# Reading a Nanobody Interface, One Substitution at a Time

The target is a bacterial DUF2283 domain-containing protein.

Target sequence: MKVQYNREDDVLLVHLSDDIIDYAQDTEGMIVHFSPDDRPVLMEILDASDFLSRLTKITDTAQTGDLVII

Starting nanobody, numbered straight along the chain: QVQLQESGGGLVQAGGSLRLSCAASGTISSNDYTGWYRQAPGKQREWVAGIFDSGNPNYADFVKGRFTISRDNAKNTVFLQMNSLKPEDTAVYYCNRIDLSEATLISPWGKGTQVTVSS

Here is the predicted structure of the unmutated complex.
Amino acid sequence: MKVQYNREDDVLLVHLSDDIIDYAQDTEGMIVHFSPDDRPVLMEILDASDFLSRLTKITDTAQTGDLVII
Amino acid sequence: QVQLQESGGGLVQAGGSLRLSCAASGTISSNDYTGWYRQAPGKQREWVAGIFDSGNPNYADFVKGRFTISRDNAKNTVFLQMNSLKPEDTAVYYCNRIDLSEATLISPWGKGTQVTVSS
């Protein structure tokens, strides 16, 4: 797994495998690229500082056993 | 180092068409992905469409068959043909490119190209 943050663009790239990419799906600024076998290969997270800030708030405030639905 | 330049934006009436270009200066590697994104004032940037070096296209759900992405490898250019334009398509459009082997963004966001769709 390779992770790269691009500071100028505020984009986080997560490279999960070396498989061939066949298609992508987008959900609210997170674009996941999939292999023909429906396995995730690459993830792009736009506005990554905002995304990570939201995750940090969850981990900072959640109690043991909390379920957080996004 | 590859640099990308968006062009082809403009003012168009609803129902009209525009063709955007994303021209690359420099070497385009095999195994890459070019994406079109857009940002309206006060909103976050959102993905519109993408195309792989194989020529395999992908589209966001809101496109609904109105846009077509294509590439011309000889000219190092990716196009977004936008038909049946709506006022909600008004935004600055950006392209970007990812080296899939290195999981790296090849170029920072440019200035983009303004698309304005009047009702």

Every structure here, and every verdict on binding, is computed from a modelled interface, not measured in a laboratory.

## 1. Positions 56 and 101

What happens to predicted affinity when the starting nanobody, the first parent sequence, takes N to V at position 56 in CDR2 and S to T at position 101 in CDR3?

Result: The candidate scores level with the parent sequence, which stays in place. The model finds no reliable placement for the parent, so its old contacts are unknown. In the candidate, V56 holds no lasting contact with the target and T101 only brushes target K2. Neither new side chain gains a real foothold, which fits the flat outcome.

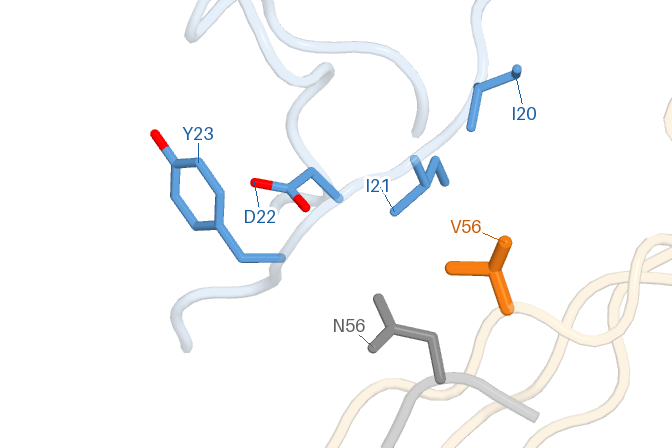
Modelled close-up of N to V at position 56, with the old side chain in gray, the new one in orange and target residues I20, I21, D22 and Y23 in blue. The close-ups each come from a single predicted structure, whose polar contacts are dashed; a bond that most other predictions lack is treated as absent in the text.

## 2. Positions 52, 98 and 108

Does the parent sequence gain or lose from F to L at position 52 in CDR2, together with I to S at position 98 and P to K at position 108, both in CDR3?

Result: Predicted affinity is lower, and the parent sequence is kept. Neither version has a dependable modelled placement, so there are no contacts to compare. The three substitutions shrink an aromatic, swap a greasy side chain for a small polar one and add a positive charge. Which of them matters cannot be told from this candidate.

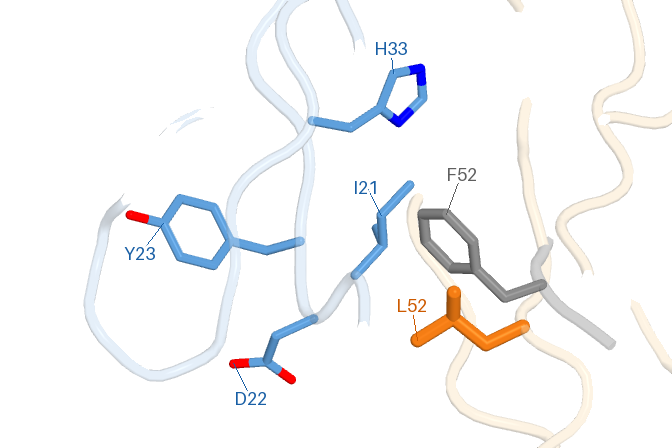
Modelled close-up of F to L at position 52, with target residues I21, D22, Y23 and H33.

## 3. Position 56

How does a larger greasy side chain fare in CDR2, with N to L at position 56 as the only substitution?

Result: No real difference is predicted; the candidate scores about the same as the parent sequence, which remains. Leucine is bulkier than valine and just as nonpolar, yet it also leaves the score where it was. The model again cannot place the nanobody with confidence, so the contacts offer no explanation.

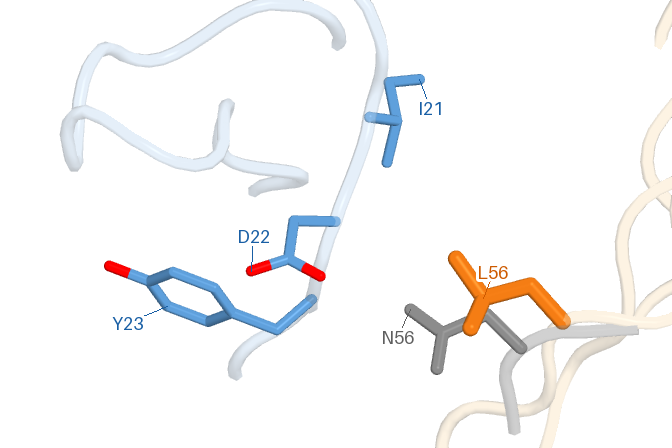
Modelled close-up of N to L at position 56, with target residues I21, D22 and Y23.

## 4. Positions 33, 58 and 108

What do two lysines and a tryptophan do: Y to K at position 33 in CDR1, N to K at position 58 in CDR2 and P to W at position 108 in CDR3?

Result: This candidate scores below the parent sequence, so nothing is carried forward. Two positive charges and a large aromatic arrive together, and no trustworthy placement emerges for any of them. The drop belongs to the set, and its cause stays open.

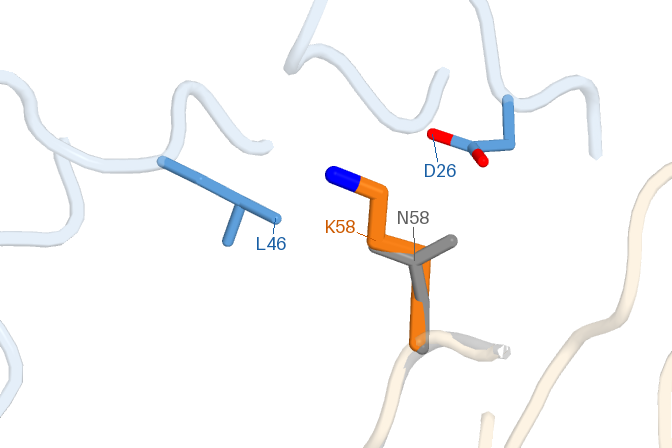
Modelled close-up of N to K at position 58, the old binder laid onto the new pose, with target residues D26 and L46.

## 5. Positions 98, 103 and 105

Can CDR3 carry more acid? The candidate takes I to E at position 98, A to S at position 103 and L to E at position 105.

Result: Predicted affinity is lower, and the parent sequence stands. Two greasy side chains become negatively charged, while A103 gains only a small hydroxyl. The target is itself rich in acidic residues, so the added negative charge may be unwelcome. That is only an inference, because the model gives no firm placement to check it against.

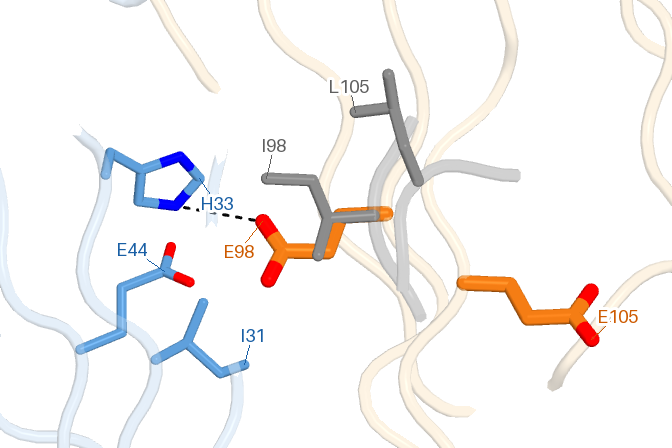
Modelled close-up of I to E at position 98 and L to E at position 105, the old binder laid onto the new pose, with target residues I31, H33 and E44.

## 6. Positions 52 and 103

What if CDR2 turns polar while CDR3 gains an aromatic, through F to Q at position 52 and A to F at position 103?

Result: The candidate scores above the parent sequence and becomes the new parent. It also has contacts that can be read. The Q52 side chain hydrogen-bonds to the backbone of target I21 and rests against that residue. F103 lies against target K2, L13, V14, H15 and L42. Phenylalanine offers far more nonpolar surface than alanine, which probably helps here, but the two substitutions came together and their shares are unknown.

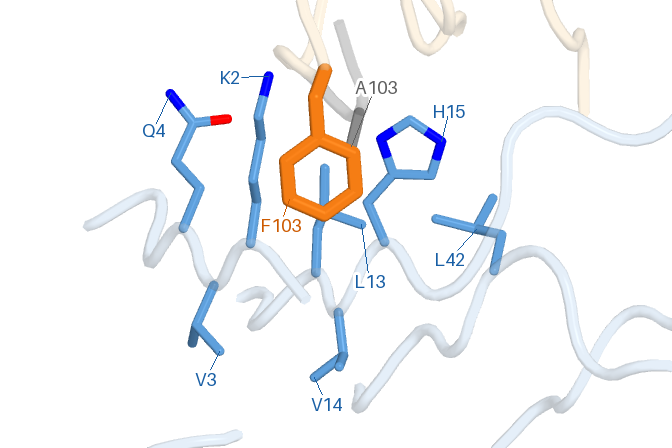
Modelled close-up of A to F at position 103, with target residues K2, V3, Q4, L13, V14, H15 and L42.

## 7. Positions 58, 101 and 108

With Q52 and F103 now in the parent sequence, how does it respond to N to M at position 58 in CDR2, with S to D at position 101 and P to R at position 108 in CDR3?

Result: Predicted affinity is higher, and this candidate is the next parent. N58 touches only target Y23, whereas M58 reaches I21, D22, Y23 and H33; its longer, nonpolar side chain plausibly suits that patch. D101 hydrogen-bonds to target K2 through its backbone. R108 gives up P108's contact with target E8 and finds no steady replacement.

The pose also shifts. Binder R45 gains a salt bridge with target D47 and Y33 a hydrogen bond to target H33, while N96 loses its hydrogen bond to target D9. The gain belongs to the whole set.

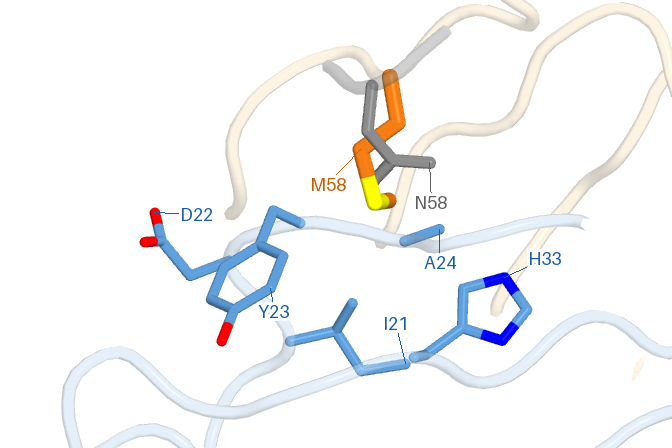
Modelled close-up of N to M at position 58, with target residues I21, D22, Y23, A24 and H33.

## 8. Position 102

What does a reversal of charge do in CDR3, with E to K at position 102 as the only substitution?

Result: The candidate scores below the parent sequence, which is retained. E102 makes a backbone hydrogen bond to target K2, and K102 has no steady contact. Elsewhere, binder R45 loses its salt bridge with target D47, and L100 loses its contact with target H15. F103, in turn, picks up target K2 and V3. With contacts both lost and gained, the model doesn't single out a cause.

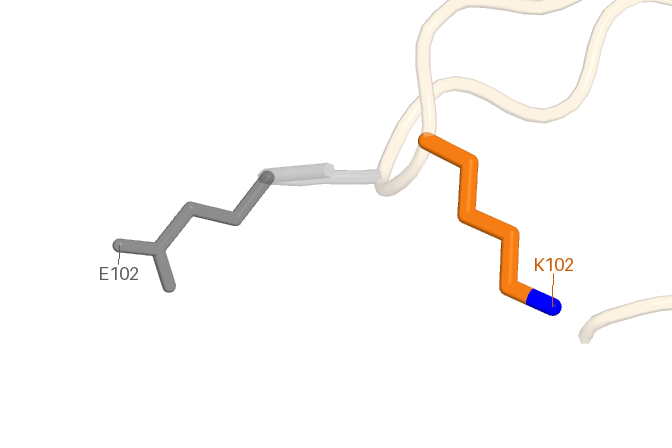
Modelled close-up of E to K at position 102, the old binder laid onto the new pose, with no target residue close enough to be drawn.

## 9. Positions 52, 98 and 100

How does the parent sequence take Q to N at position 52 in CDR2, I to Y at position 98 and L to E at position 100, the last two in CDR3?

Result: Predicted affinity is far lower, so the parent sequence stays. N52 keeps the hydrogen bond to the backbone of target I21 but loses the packing against it. Y98 still lies on target L13 and E44, and adds a hydrogen bond to E44. L100 rests on target H15 and L42, while E100 merely grazes I21. Putting a charge where a greasy side chain met L42 is a likely cost, though the pose moves too and the three substitutions can't be separated.

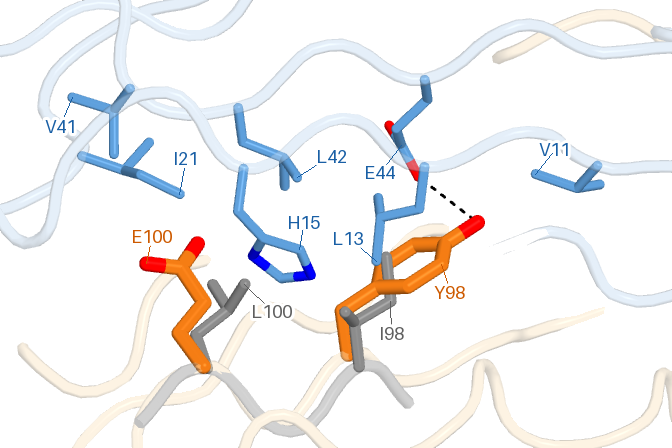
Modelled close-up of I to Y at position 98 and L to E at position 100, with target residues V11, L13, H15, I21, V41, L42 and E44.

## 10. Positions 53, 102 and 106

What becomes of E to K at position 102 when it is joined by D to S at position 53 in CDR2 and I to S at position 106 in CDR3?

Result: This candidate scores above the parent sequence and replaces it. None of the three new side chains holds the target steadily, so their own contacts don't explain the gain. The pose shifts around them. Binder N56 now hydrogen-bonds to the backbone of target D22, N96 regains its hydrogen bond to D9, and I98 reaches L42. R45 loses its salt bridge with D47. K102 alone scored lower on the same parent, so its effect depends on its company.

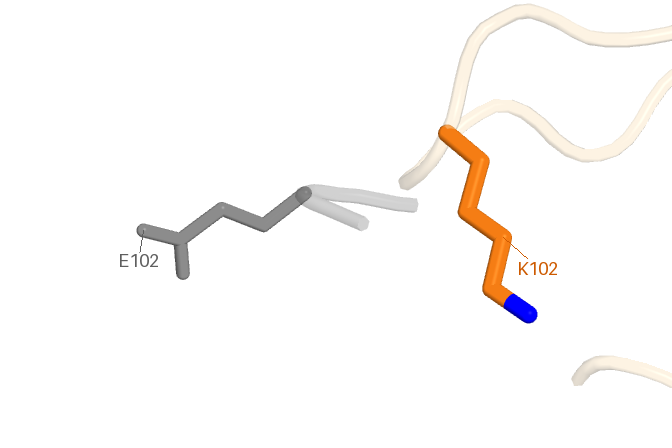
Modelled close-up of E to K at position 102, the old binder laid onto the new pose, with no target residue close enough to be drawn.

## 11. Positions 33, 56 and 107

The parent sequence now carries S53, K102 and S106. What follows from Y to F at position 33 in CDR1, N to D at position 56 in CDR2 and S to V at position 107 in CDR3?

Result: Predicted affinity is far lower, and the parent sequence is unchanged. In the parent, Y33 packs against target H33, N56 hydrogen-bonds to the backbone of target D22, and S107 just grazes D9. The candidate has no reliable placement at all. D56 would bring a negative charge close to target D22, a plausible problem, but the other two substitutions could share the blame.

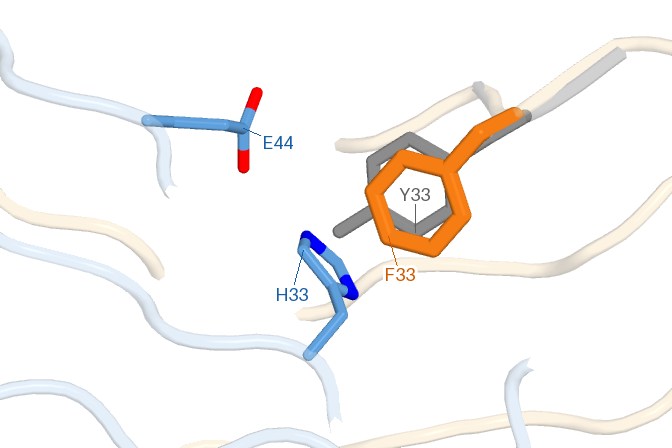
Modelled close-up of Y to F at position 33, the variant laid onto the earlier design's pose, with target residues H33 and E44.

## 12. Positions 102 and 108

Does it matter which residues sit late in CDR3? Here K goes to R at position 102 and R to P at position 108.

Result: The candidate scores below the parent sequence, which is kept. Position 102 has no steady contact before or after. In the parent, R108 packs against target E8 and forms a salt bridge with it; P108 only skims E8 and D9. Proline has no charge to offer an acidic residue, a likely part of the loss. Binder N96 also loses its hydrogen bond to D9.

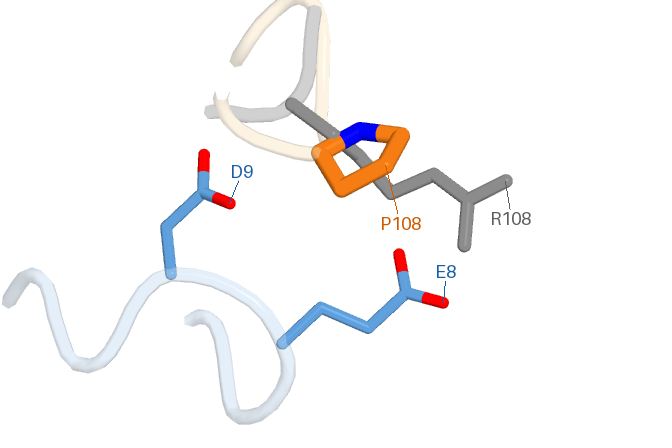
Modelled close-up of R to P at position 108, with target residues E8 and D9.

## 13. Positions 56 and 104

What if two polar side chains go, through N to G at position 56 in CDR2 and T to P at position 104 in CDR3?

Result: Predicted affinity is far lower, and the parent sequence holds. Glycine has no side chain to replace N56's hydrogen bond to the backbone of target D22, which probably contributes. P104 barely meets target Q4, where T104 packs well. Farther off, N96 loses its hydrogen bond to D9, and both I98 and F103 come away from L42.

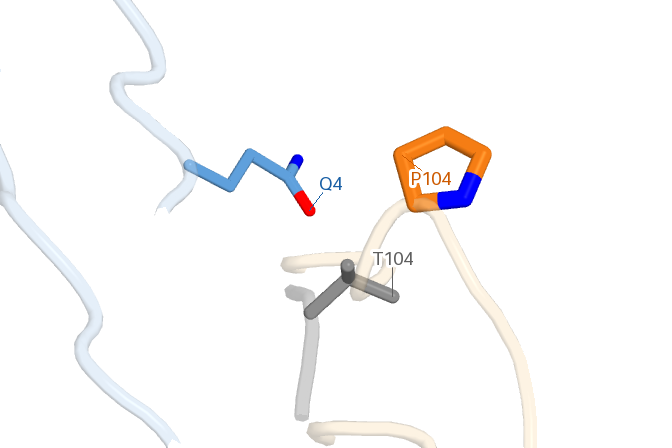
Modelled close-up of T to P at position 104, the old binder laid onto the new pose, with target residue Q4.

## 14. Positions 100, 102 and 104

How do three CDR3 substitutions play out together: L to V at position 100, K to Y at position 102 and T to S at position 104?

Result: The candidate scores far below the parent sequence, which stays. There are local gains: V100 packs against target H15, and Y102 makes a backbone hydrogen bond to K2. S104, however, gives up T104's packing on target Q4 and only brushes K2. As the pose shifts, N56 and N96 lose their hydrogen bonds to the D22 backbone and to D9. Those losses may outweigh the gains, though no single substitution can be blamed.

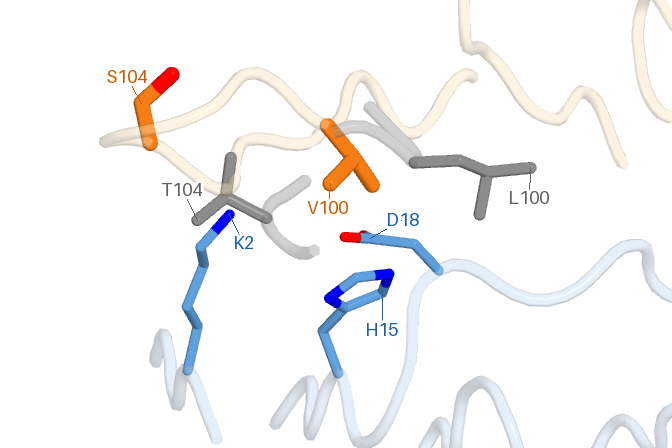
Modelled close-up of L to V at position 100 and T to S at position 104, the old binder laid onto the new pose, with target residues K2, H15 and D18.

## 15. Positions 52, 58 and 108

What if three positions return to their starting residues, with Q to F at position 52, M to N at position 58 and R to P at position 108?

Result: Predicted affinity is lower, and the parent sequence remains. F52 still packs on target I21 but cannot make Q52's hydrogen bond to its backbone. N58 trades contact with I21 for a hydrogen bond to the backbone of A24, and keeps Y23. P108 again lacks the charge for a salt bridge with E8. Losing these polar links is a reasonable explanation for the set as a whole.

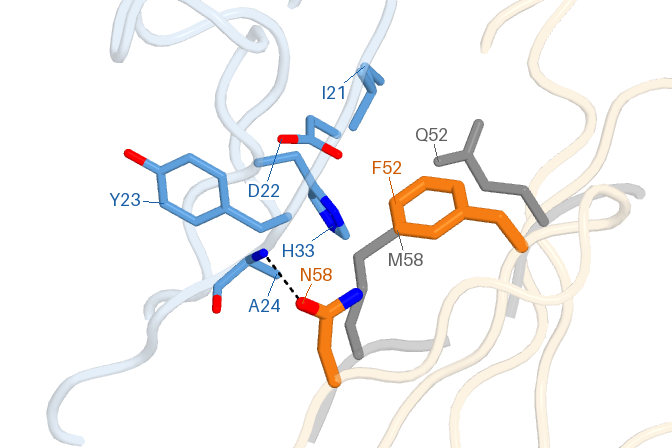
Modelled close-up of M to N at position 58 and Q to F at position 52, with target residues I21, D22, Y23, A24 and H33.

## 16. Position 96

What does one added negative charge do at the start of CDR3, with N to E at position 96 and nothing else altered?

Result: The candidate scores far below the parent sequence, which is kept. N96 hydrogen-bonds to target D9. E96 loses that bond and sits near target E44, which has the same charge, so repulsion is a likely reason. Binder N56 also loses its bond to the D22 backbone. Here the fall can be traced to a single substitution.

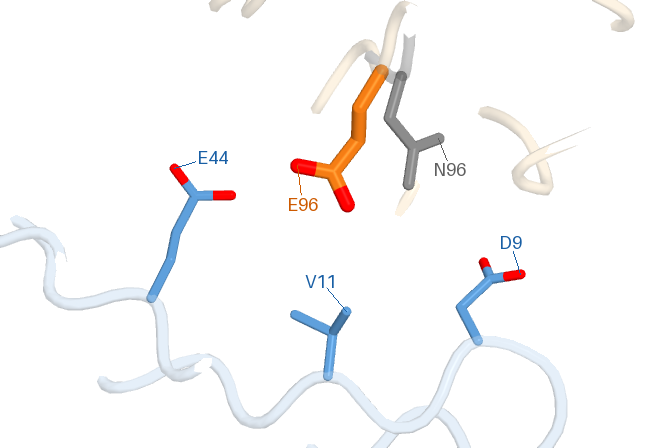
Modelled close-up of N to E at position 96, with target residues D9, V11 and E44.

## 17. Position 103

What difference does one hydroxyl make in CDR3, with F to Y at position 103?

Result: Predicted affinity is lower, so F103 stays in the parent sequence. F103 packs on target H15 and L42. Y103 keeps H15, adds K2 and D18, and hydrogen-bonds to D18, but loses L42. More hydrogen bonds don't bring a better score here, perhaps because the polar hydroxyl suits greasy L42 poorly.

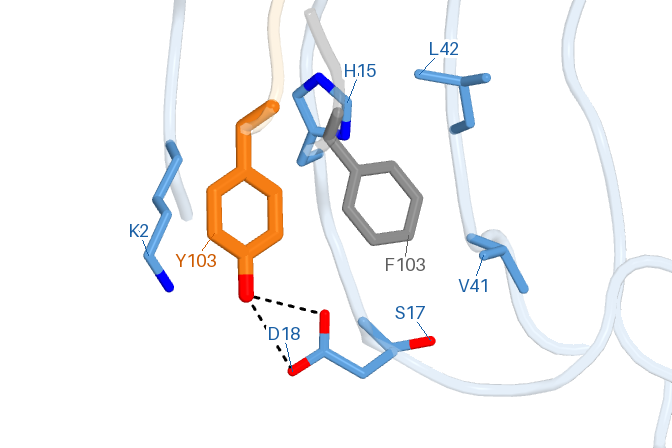
Modelled close-up of F to Y at position 103, with target residues K2, H15, S17, D18, V41 and L42.

## 18. Position 103

And how does the largest aromatic do at the same place, with F to W at position 103?

Result: The candidate scores above the parent sequence and takes its place. W103 keeps target H15 and L42, adds I21 and V41, and hydrogen-bonds to H15. Its broader aromatic surface likely accounts for the wider contact. Binder R108 also comes to rest on target N6.

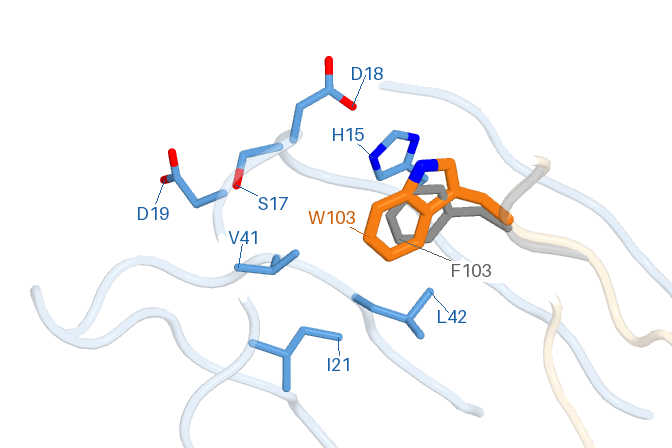
Modelled close-up of F to W at position 103, with target residues H15, S17, D18, D19, I21, V41 and L42.

## 19. Position 103

Is any greasy side chain enough here? This candidate takes W to L at position 103.

Result: Predicted affinity is far lower, and W103 is retained. L103 touches target K2, V3, Q4, L13 and H15, but loses I21, V41, L42 and the hydrogen bond to H15. Leucine is smaller and not aromatic, which may be why it cannot stand in for tryptophan. Binder N56 also loses its bond to the D22 backbone, and I98 its contact with L42.

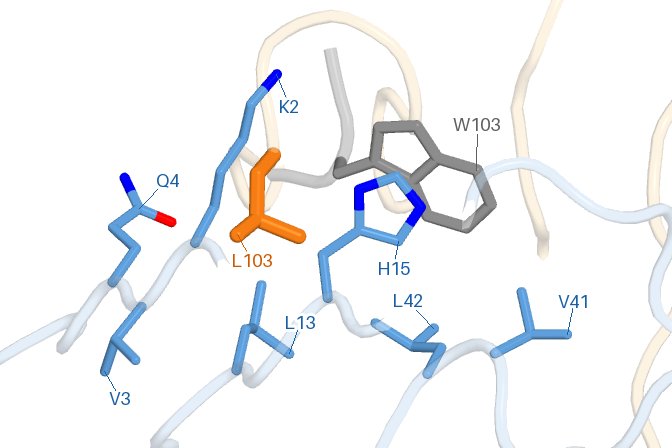
Modelled close-up of W to L at position 103, with target residues K2, V3, Q4, L13, H15, V41 and L42.

## The best candidate

The highest predicted affinity belongs to the candidate from trial 18, which scores far above the starting nanobody and has a confident modelled interface.

Best sequence: QVQLQESGGGLVQAGGSLRLSCAASGTISSNDYTGWYRQAPGKQREWVAGIQSSGNPMYADFVKGRFTISRDNAKNTVFLQMNSLKPEDTAVYYCNRIDLDKWTLSSRWGKGTQVTVSS

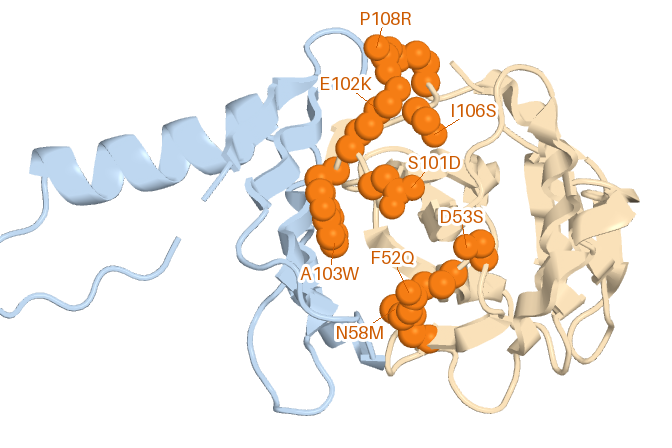
The whole modelled complex, target in pale blue and binder in pale orange, with side chains that differ from the start shown as orange spheres.

## What this target wants from a binder

The predictions favor a large aromatic at binder position 103, set against target H15, I21, V41 and L42. This is the best-supported lesson, since single substitutions rank tryptophan above phenylalanine, and tyrosine and leucine below it.

Around it, the predictions favor nonpolar side chains: I98 on target L13 and L42, L105 on N6, V11 and L13, and M58 on Y23. Polar or charged replacements at these places appear only in lower-scoring sets, so the evidence is suggestive.

Polar side chains serve the edges. N96 bonds to target D9, and its replacement by glutamate is costly by itself. Q52 and N56 reach the backbone around I21 and D22, though their substitutions were never isolated on a parent with a confident pose. R108 pairs with acidic E8, and both returns to proline came in lower-scoring sets. Lysine at 108 also sat in a lower-scoring set, so positive charge alone may not be enough.

The main thing to avoid is new negative charge facing the target's acidic residues, above all near E44. D101 is no counterexample: it lies by positively charged K2, and arrived in a set that scored higher. Position 102 calls for caution, because lysine there scored lower alone and higher in company.